Edits to a nanobody against an archaeal DUF1922 domain-containing protein

The target was a DUF1922 domain-containing protein from Archaea.

Target sequence: MYVVVSCQRCNNLLLGDTRHRTRACPHCGLRMVLRGRRVLAKTESSQDAVAMIQELKKRDAEES

Starting nanobody, numbered sequentially along the chain: QVQLVESGGGLVQAGGSLRLSCAASRSMRRIATIGWYRQAPGKQRELVADIFFDGEKDYADSVKGRFTIARDNAKNTAYLQMNSLKPEDTAVYYCNAFLLGRGGEDLWGQGTQVTVSS

Backbone model:
Amino acid sequence: MYVVVSCQRCNNLLLGDTRHRTRACPHCGLRMVLRGRRVLAKTESSQDAVAMIQELKKRDAEES
Amino acid sequence: QVQLVESGGGLVQAGGSLRLSCAASRSMRRIATIGWYRQAPGKQRELVADIFFDGEKDYADSVKGRFTIARDNAKNTAYLQMNSLKPEDTAVYYCNAFLLGRGGEDLWGQGTQVTVSS
Repeated sequence: MYVVVSCQRCNNLLLGDTRHRTRACPHCGLRMVLRGRRVLAKTESSQDAVAMIQELKKRDAEES
Repeated sequence: QVQLVESGGGLVQAGGSLRLSCAASRSMRRIATIGWYRQAPGKQRELVADIFFDGEKDYADSVKGRFTIARDNAKNTAYLQMNSLKPEDTAVYYCNAFLLGRGGEDLWGQGTQVTVSS
């Protein structure tokens, strides 16, 4: 299963594979424990996880 | 900023139902995840249910089949329908929202007491 989380250091969105305990942020390199992060989305498909990140970024850019 | 206001808690007999509400003060469009947590005396706060931005839901095993989470983006409100309540469901229930933007932010409501008597 894949989760979408935000990096606690650089705030970029990333996917993590829940079969692993940690994930290094692909943007800044910080290694994070996935269980402690707030989950923003879940999917069994890594391709869907990438699309979900793009949608969340779009919503983040919207006003009001 | 977004504020969360919980309502709907109370005293109920085992087997009964309650519906909790969490009203957001502004649009929920930038809320990625909204969820319900609970904390019983002497216990750590635990996740009860999440609803994600795309409408998918996740439940703690102890409440599956009994509780239903929903979000109504038009009314800026999230709900937790609690059916077949048990004494072990007794806790303070908290609404939580993860707001997008500027590194993300967890928002918490004040909590509402749910007491289930046998």

All structures and outcomes were computational predictions, and none was measured in an assay.

The first step changed Phe53 to Asn in the nanobody's CDR2. The phenylalanine lay against the target's Ala41, Met52, Glu55, Leu56 and Arg59. In silico, the variant's affinity fell far below that of the incumbent, the starting design. No reliable pose emerged, probably because a small polar amide could not cover this largely nonpolar patch between strand and helix.

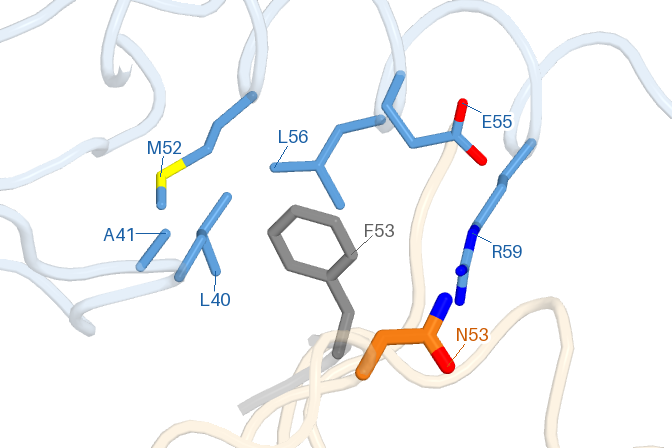
Phe53 to Asn, laid onto the earlier design's pose near target Ala41, Met52 and Leu56, with the old side chain gray, the new one orange and target residues blue. In every panel, a dashed line is a polar contact in that particular model; the discussion ignores those that don't recur across predictions.

The second step changed Arg30 to Gln in CDR1, where the arginine formed a salt bridge with target Asp60. On this prediction, the edit would weaken binding. The variant could not be placed with confidence, and the likely cost was the positive charge, which glutamine lacks.

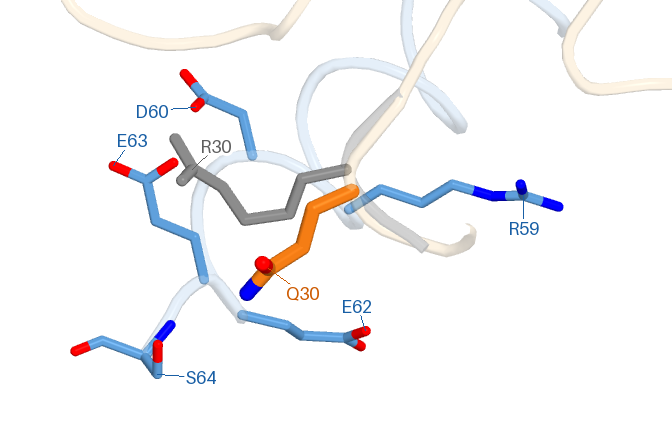
Arg30 to Gln, near target Asp60 and Glu62.

The third step combined two CDR3 edits, Asn96 to Arg and Leu100 to Phe. Asn96 hydrogen-bonded to target Arg38, while Leu100 rested on target Leu56 and Asp60. Checked in silico, the pair looked like a downgrade, and its pose was uncertain. Charge repulsion from Arg38 or crowding by the new ring could have been responsible, but neither edit was tested alone.

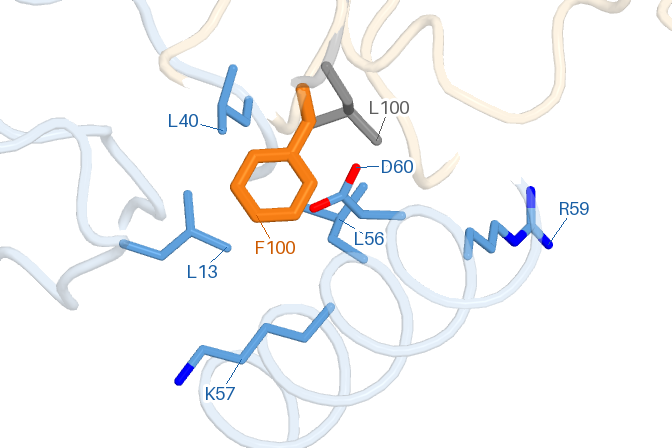
Leu100 to Phe, near target Leu56, Arg59 and Asp60.

The fourth step changed Glu56 to Tyr in CDR2 and Phe98 to Leu in CDR3. Glu56 had no steady partner, and Phe98 contacted target Arg38 and Leu40. The predicted grip on the target tightened, and this variant became the incumbent. Tyr56 grazed target Lys42, while Leu98 kept both earlier contacts and added Val39. The nanobody's Leu100 also reached target Arg59, although its Thr33 lost contact with Arg38. Leucine may have fitted the strand better, but the credit could not be divided between the edits.

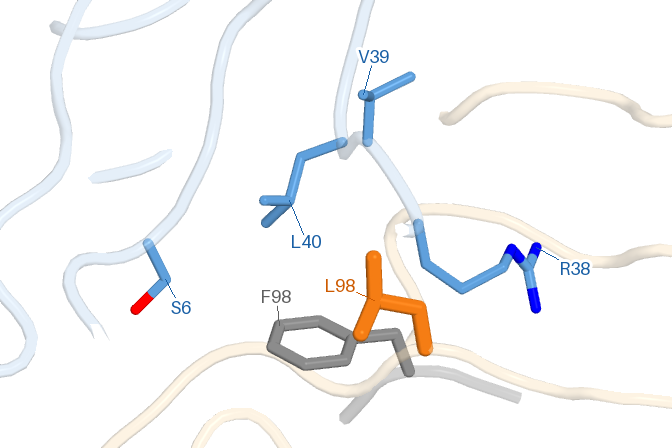
Phe98 to Leu, near target Arg38, Val39 and Leu40.

The fifth step changed Phe53 to Leu, replacing the ring that now covered target Ala41, Met52, Glu55 and Leu56. Computed affinity declined sharply relative to the incumbent. No dependable pose was found, suggesting that a nonpolar side chain was not enough without the ring's broad, flat face.

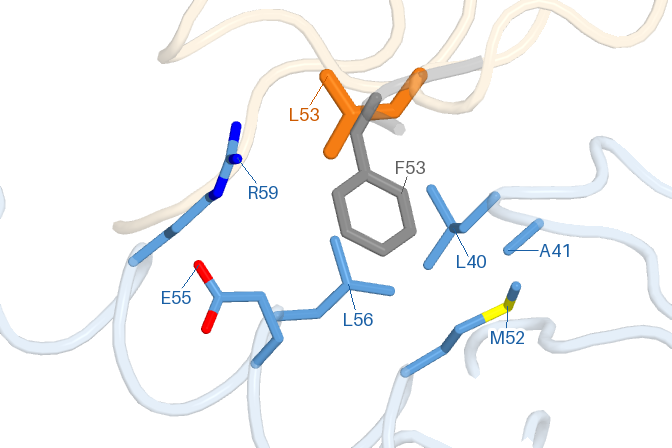
Phe53 to Leu, near target Ala41, Met52, Glu55 and Leu56.

The sixth step changed Phe53 to His, over the same target patch. The prediction was for weaker binding. Histidine retained only Leu56, although nanobody Asp58 gained packing against target Lys42 and Gly103 made a backbone hydrogen bond to target Ser6. The loss was milder than with leucine or asparagine, as might be expected if an aromatic ring helped but this one was too small and polar.

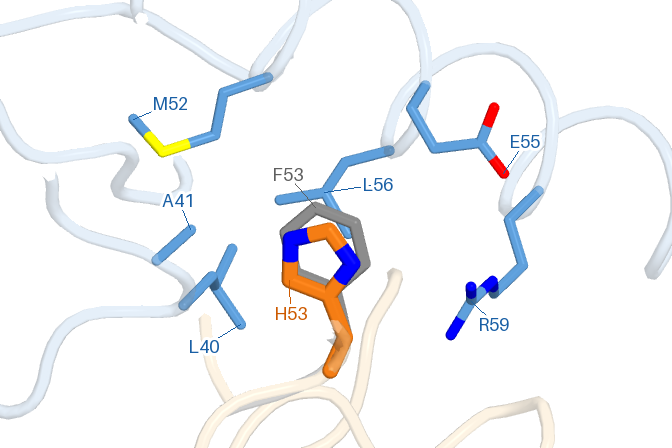
Phe53 to His, near target Met52 and Leu56.

The seventh step paired Ala32 to Val in CDR1 with Leu98 to Ile. Both original residues touched target Leu40, and Leu98 also met Arg38 and Val39. In silico, the combination appeared to be a poorer binder. Val32 added target Leu56, but Ile98 lost Val39. Elsewhere, nanobody Arg29 stopped packing on target Arg59, and Gly103 lost a backbone hydrogen bond to target Asn11. Branching close to the backbone may have fitted poorly at either position.

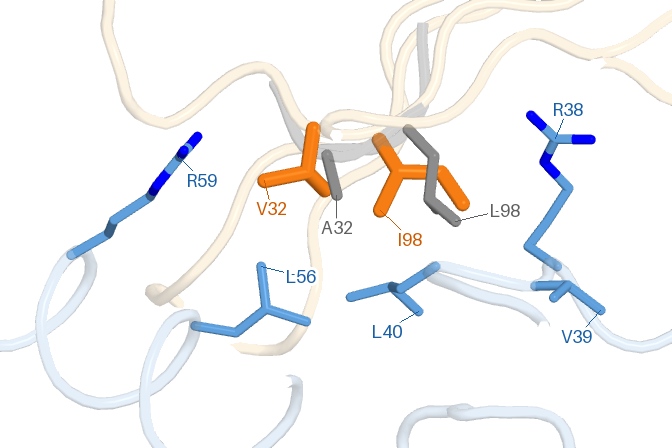
Leu98 to Ile and Ala32 to Val, near target Val39, Leu40 and Leu56.

The eighth step changed Arg102 to Lys in CDR3, where the arginine only brushed target Asn11. The modelled grip neither tightened nor loosened appreciably, so the incumbent stayed. Lysine kept the charge and the same glancing contact, consistent with a peripheral position.

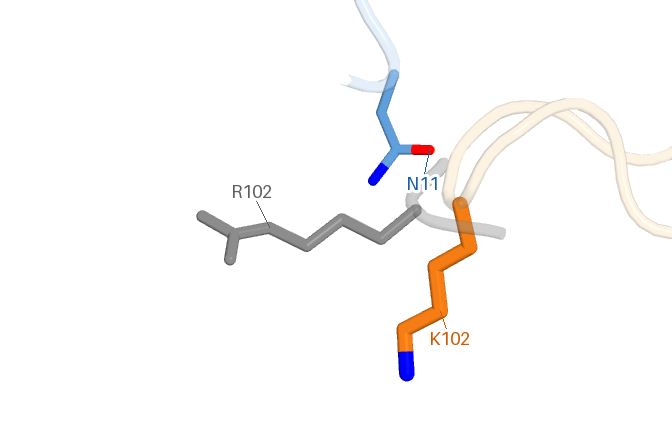
Arg102 to Lys, near target Asn11.

The ninth step changed Phe53 to Trp, again over target Ala41, Met52, Glu55 and Leu56. Predicted affinity was on par with the incumbent, and the edit was not kept. Tryptophan preserved those contacts, reached Arg59 and hydrogen-bonded to the backbone of target Leu40, while nanobody Arg29 lost its packing on Arg59. The patch apparently accepted either large aromatic ring, with no net benefit from the extra contacts.

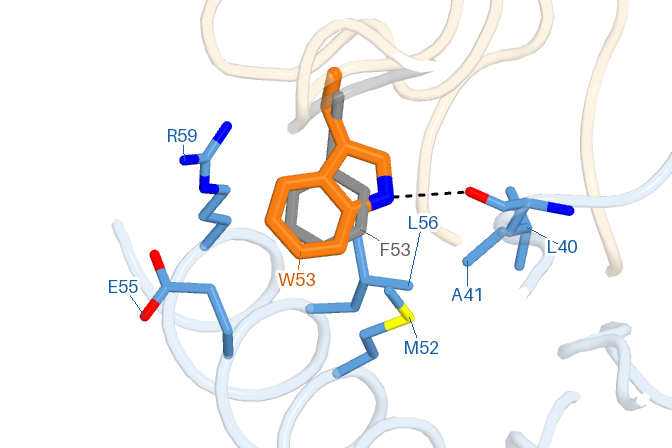
Phe53 to Trp, near target Leu40, Met52, Leu56 and Arg59.

The tenth step changed Gly35 to Asp in CDR1, where the glycine made marginal contact with target Arg38. By this prediction, binding would be weaker. Asp35 formed a salt bridge with Arg38, and other contacts appeared, including backbone hydrogen bonds from nanobody Arg29 and Phe53 to target Arg59 and Leu40, respectively. However, nanobody Phe52 and Phe53 both lost target Ala41, and Phe53 lost Met52. The bridge may not have repaid the cost of confining a charge where there had been no side chain.

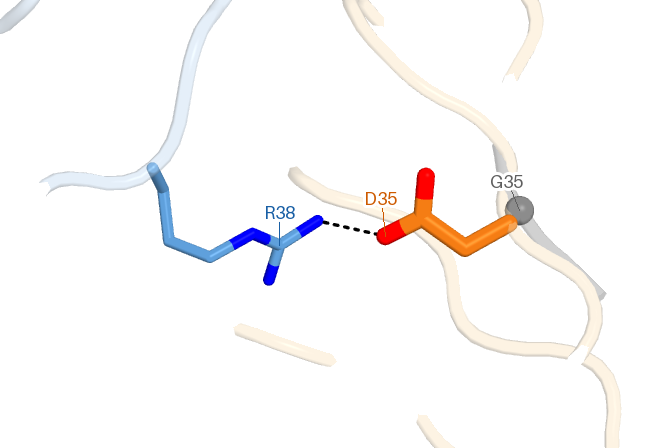
Gly35 to Asp, near target Arg38.

The eleventh step changed Leu100 to Met. The leucine sat against Leu56, Arg59 and Asp60 of the target helix. When checked computationally, the edit looked like a downgrade. Methionine lost Asp60, and nanobody Arg29 drew away from target Arg59, giving up packing along with a close approach of like charges. A flexible, unbranched chain probably filled this site less snugly than leucine.

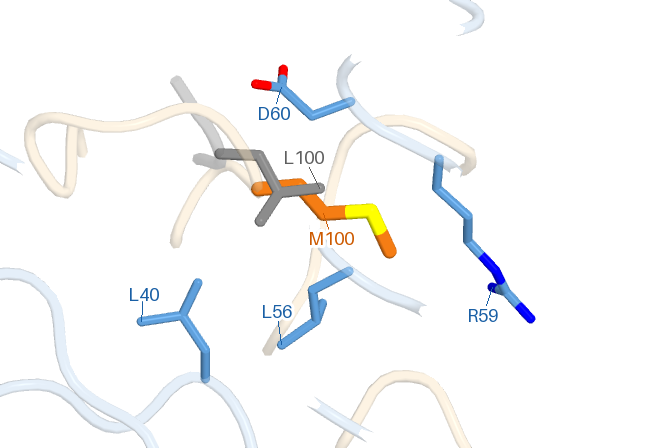
Leu100 to Met, near target Leu56, Arg59 and Asp60.

The twelfth step changed Asp106 to Trp in CDR3. The aspartate, salt-bridged to target Arg38 in the starting design, touched it only lightly in the incumbent. The variant's predicted hold on the target loosened. Tryptophan lay against Arg38, and nanobody Phe53 lost target Glu55. A negative charge near the arginine may have been worth more than added bulk.

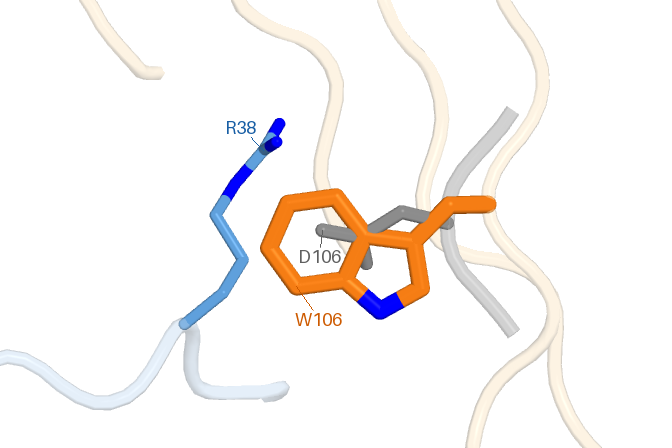
Asp106 to Trp, near target Arg38.

The thirteenth step changed Asp58 to Arg in CDR2, where the aspartate formed a salt bridge with target Lys42. In silico, affinity dropped far below the incumbent's. The complex had no trustworthy pose, most likely because the charge reversal turned attraction to the lysine into repulsion.

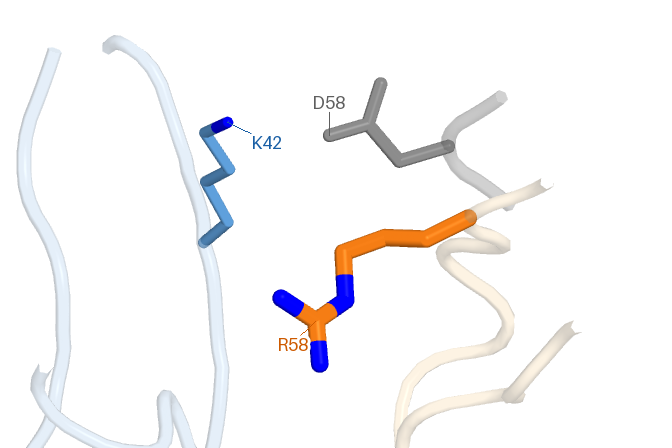
Asp58 to Arg, near target Lys42.

The fourteenth step changed Leu98 to Asp, replacing the side chain that covered target Arg38, Val39 and Leu40. Binding was predicted to become much weaker, and the pose was unresolved. Despite the nearby arginine, a carboxylate was probably ill suited to burial against valine and leucine.

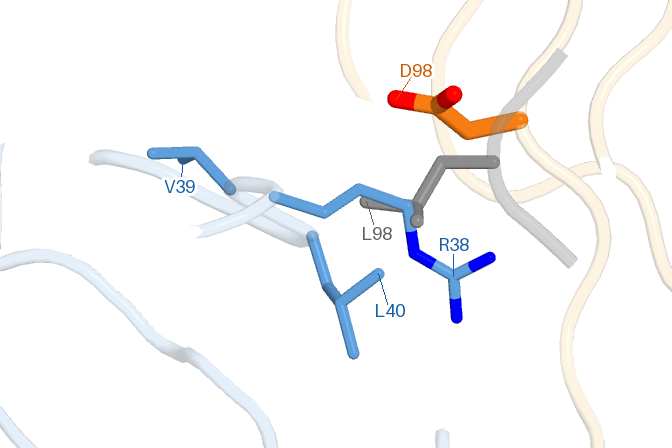
Leu98 to Asp, near target Arg38, Val39 and Leu40.

The fifteenth step changed Phe52 to Tyr in CDR2. The ring ran along the target from Val39 to Lys42. In silico, this looked like an upgrade, and the variant became the incumbent. Tyrosine kept the same contacts. The backbones of nanobody Arg29 and Phe53 gained hydrogen bonds to target Arg59 and Leu40, respectively, and nanobody Asp54 gained contact with target Ala41. Phe53 lost Ala41 and Met52, and Leu98 lost Val39. Similar shifts had accompanied the unfavorable Asp35 edit, so the contacts did not clearly explain the gain.

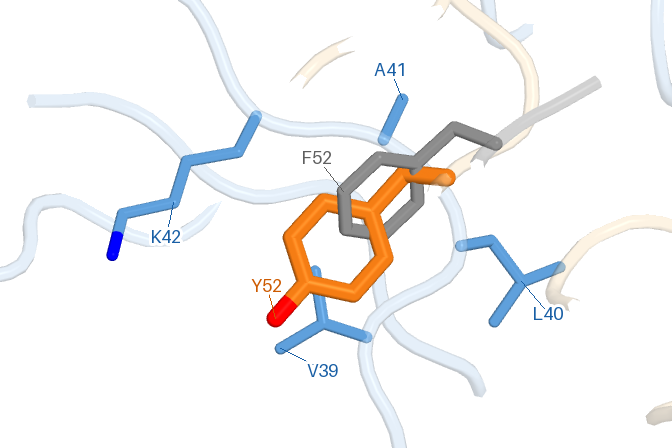
Phe52 to Tyr, near target Val39, Leu40, Ala41 and Lys42.

The sixteenth step changed Asp54 to Asn in CDR2. The aspartate touched target Ala41 and Met52 and hydrogen-bonded to the backbone of Lys42. The computed grip tightened, and the edit was kept. The contacts were unchanged, so the explanation was tentative: a neutral amide may have been easier to bury beside nonpolar residues.

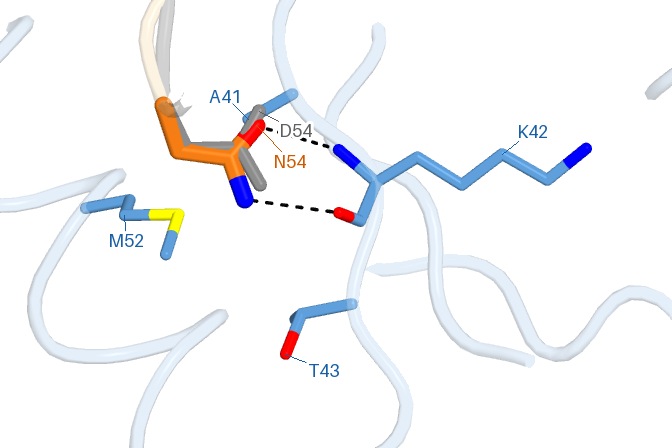
Asp54 to Asn, near target Ala41, Lys42 and Met52.

That variant was the best overall, carrying Phe52 to Tyr, Asp54 to Asn, Glu56 to Tyr and Phe98 to Leu. Its interface was modelled with confidence, and it was predicted to bind far better than the starting design.

Final nanobody: QVQLVESGGGLVQAGGSLRLSCAASRSMRRIATIGWYRQAPGKQRELVADIYFNGYKDYADSVKGRFTIARDNAKNTAYLQMNSLKPEDTAVYYCNALLLGRGGEDLWGQGTQVTVSS

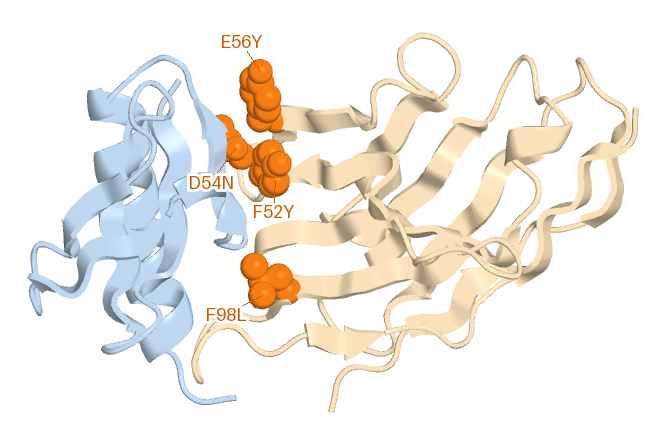
The final complex, with the target pale blue, the nanobody pale orange and side chains that differ from the start as orange spheres.

Overall, the predictions favored a binder that covered the target from Arg38 to Lys42 and along the helix from Met52 to Asp60. On the nanobody, they called for a large aromatic, Phe or Trp, at position 53 against the helix, and preferred tyrosine at 52 and neutral asparagine at 54 along the strand. Leucine suited position 100 on the helix and position 98 over target Leu40, although Leu98 was introduced only together with Tyr56. Polar partners completed the predicted interface: nanobody Arg30 for target Asp60, Asp58 for Lys42, and Asn96 and Asp106 for Arg38. The predictions disfavored smaller side chains at 53, removing or reversing the charges at 30, 58 and 106, methionine at 100, and aspartate at 35 or 98, even with target Arg38 close by.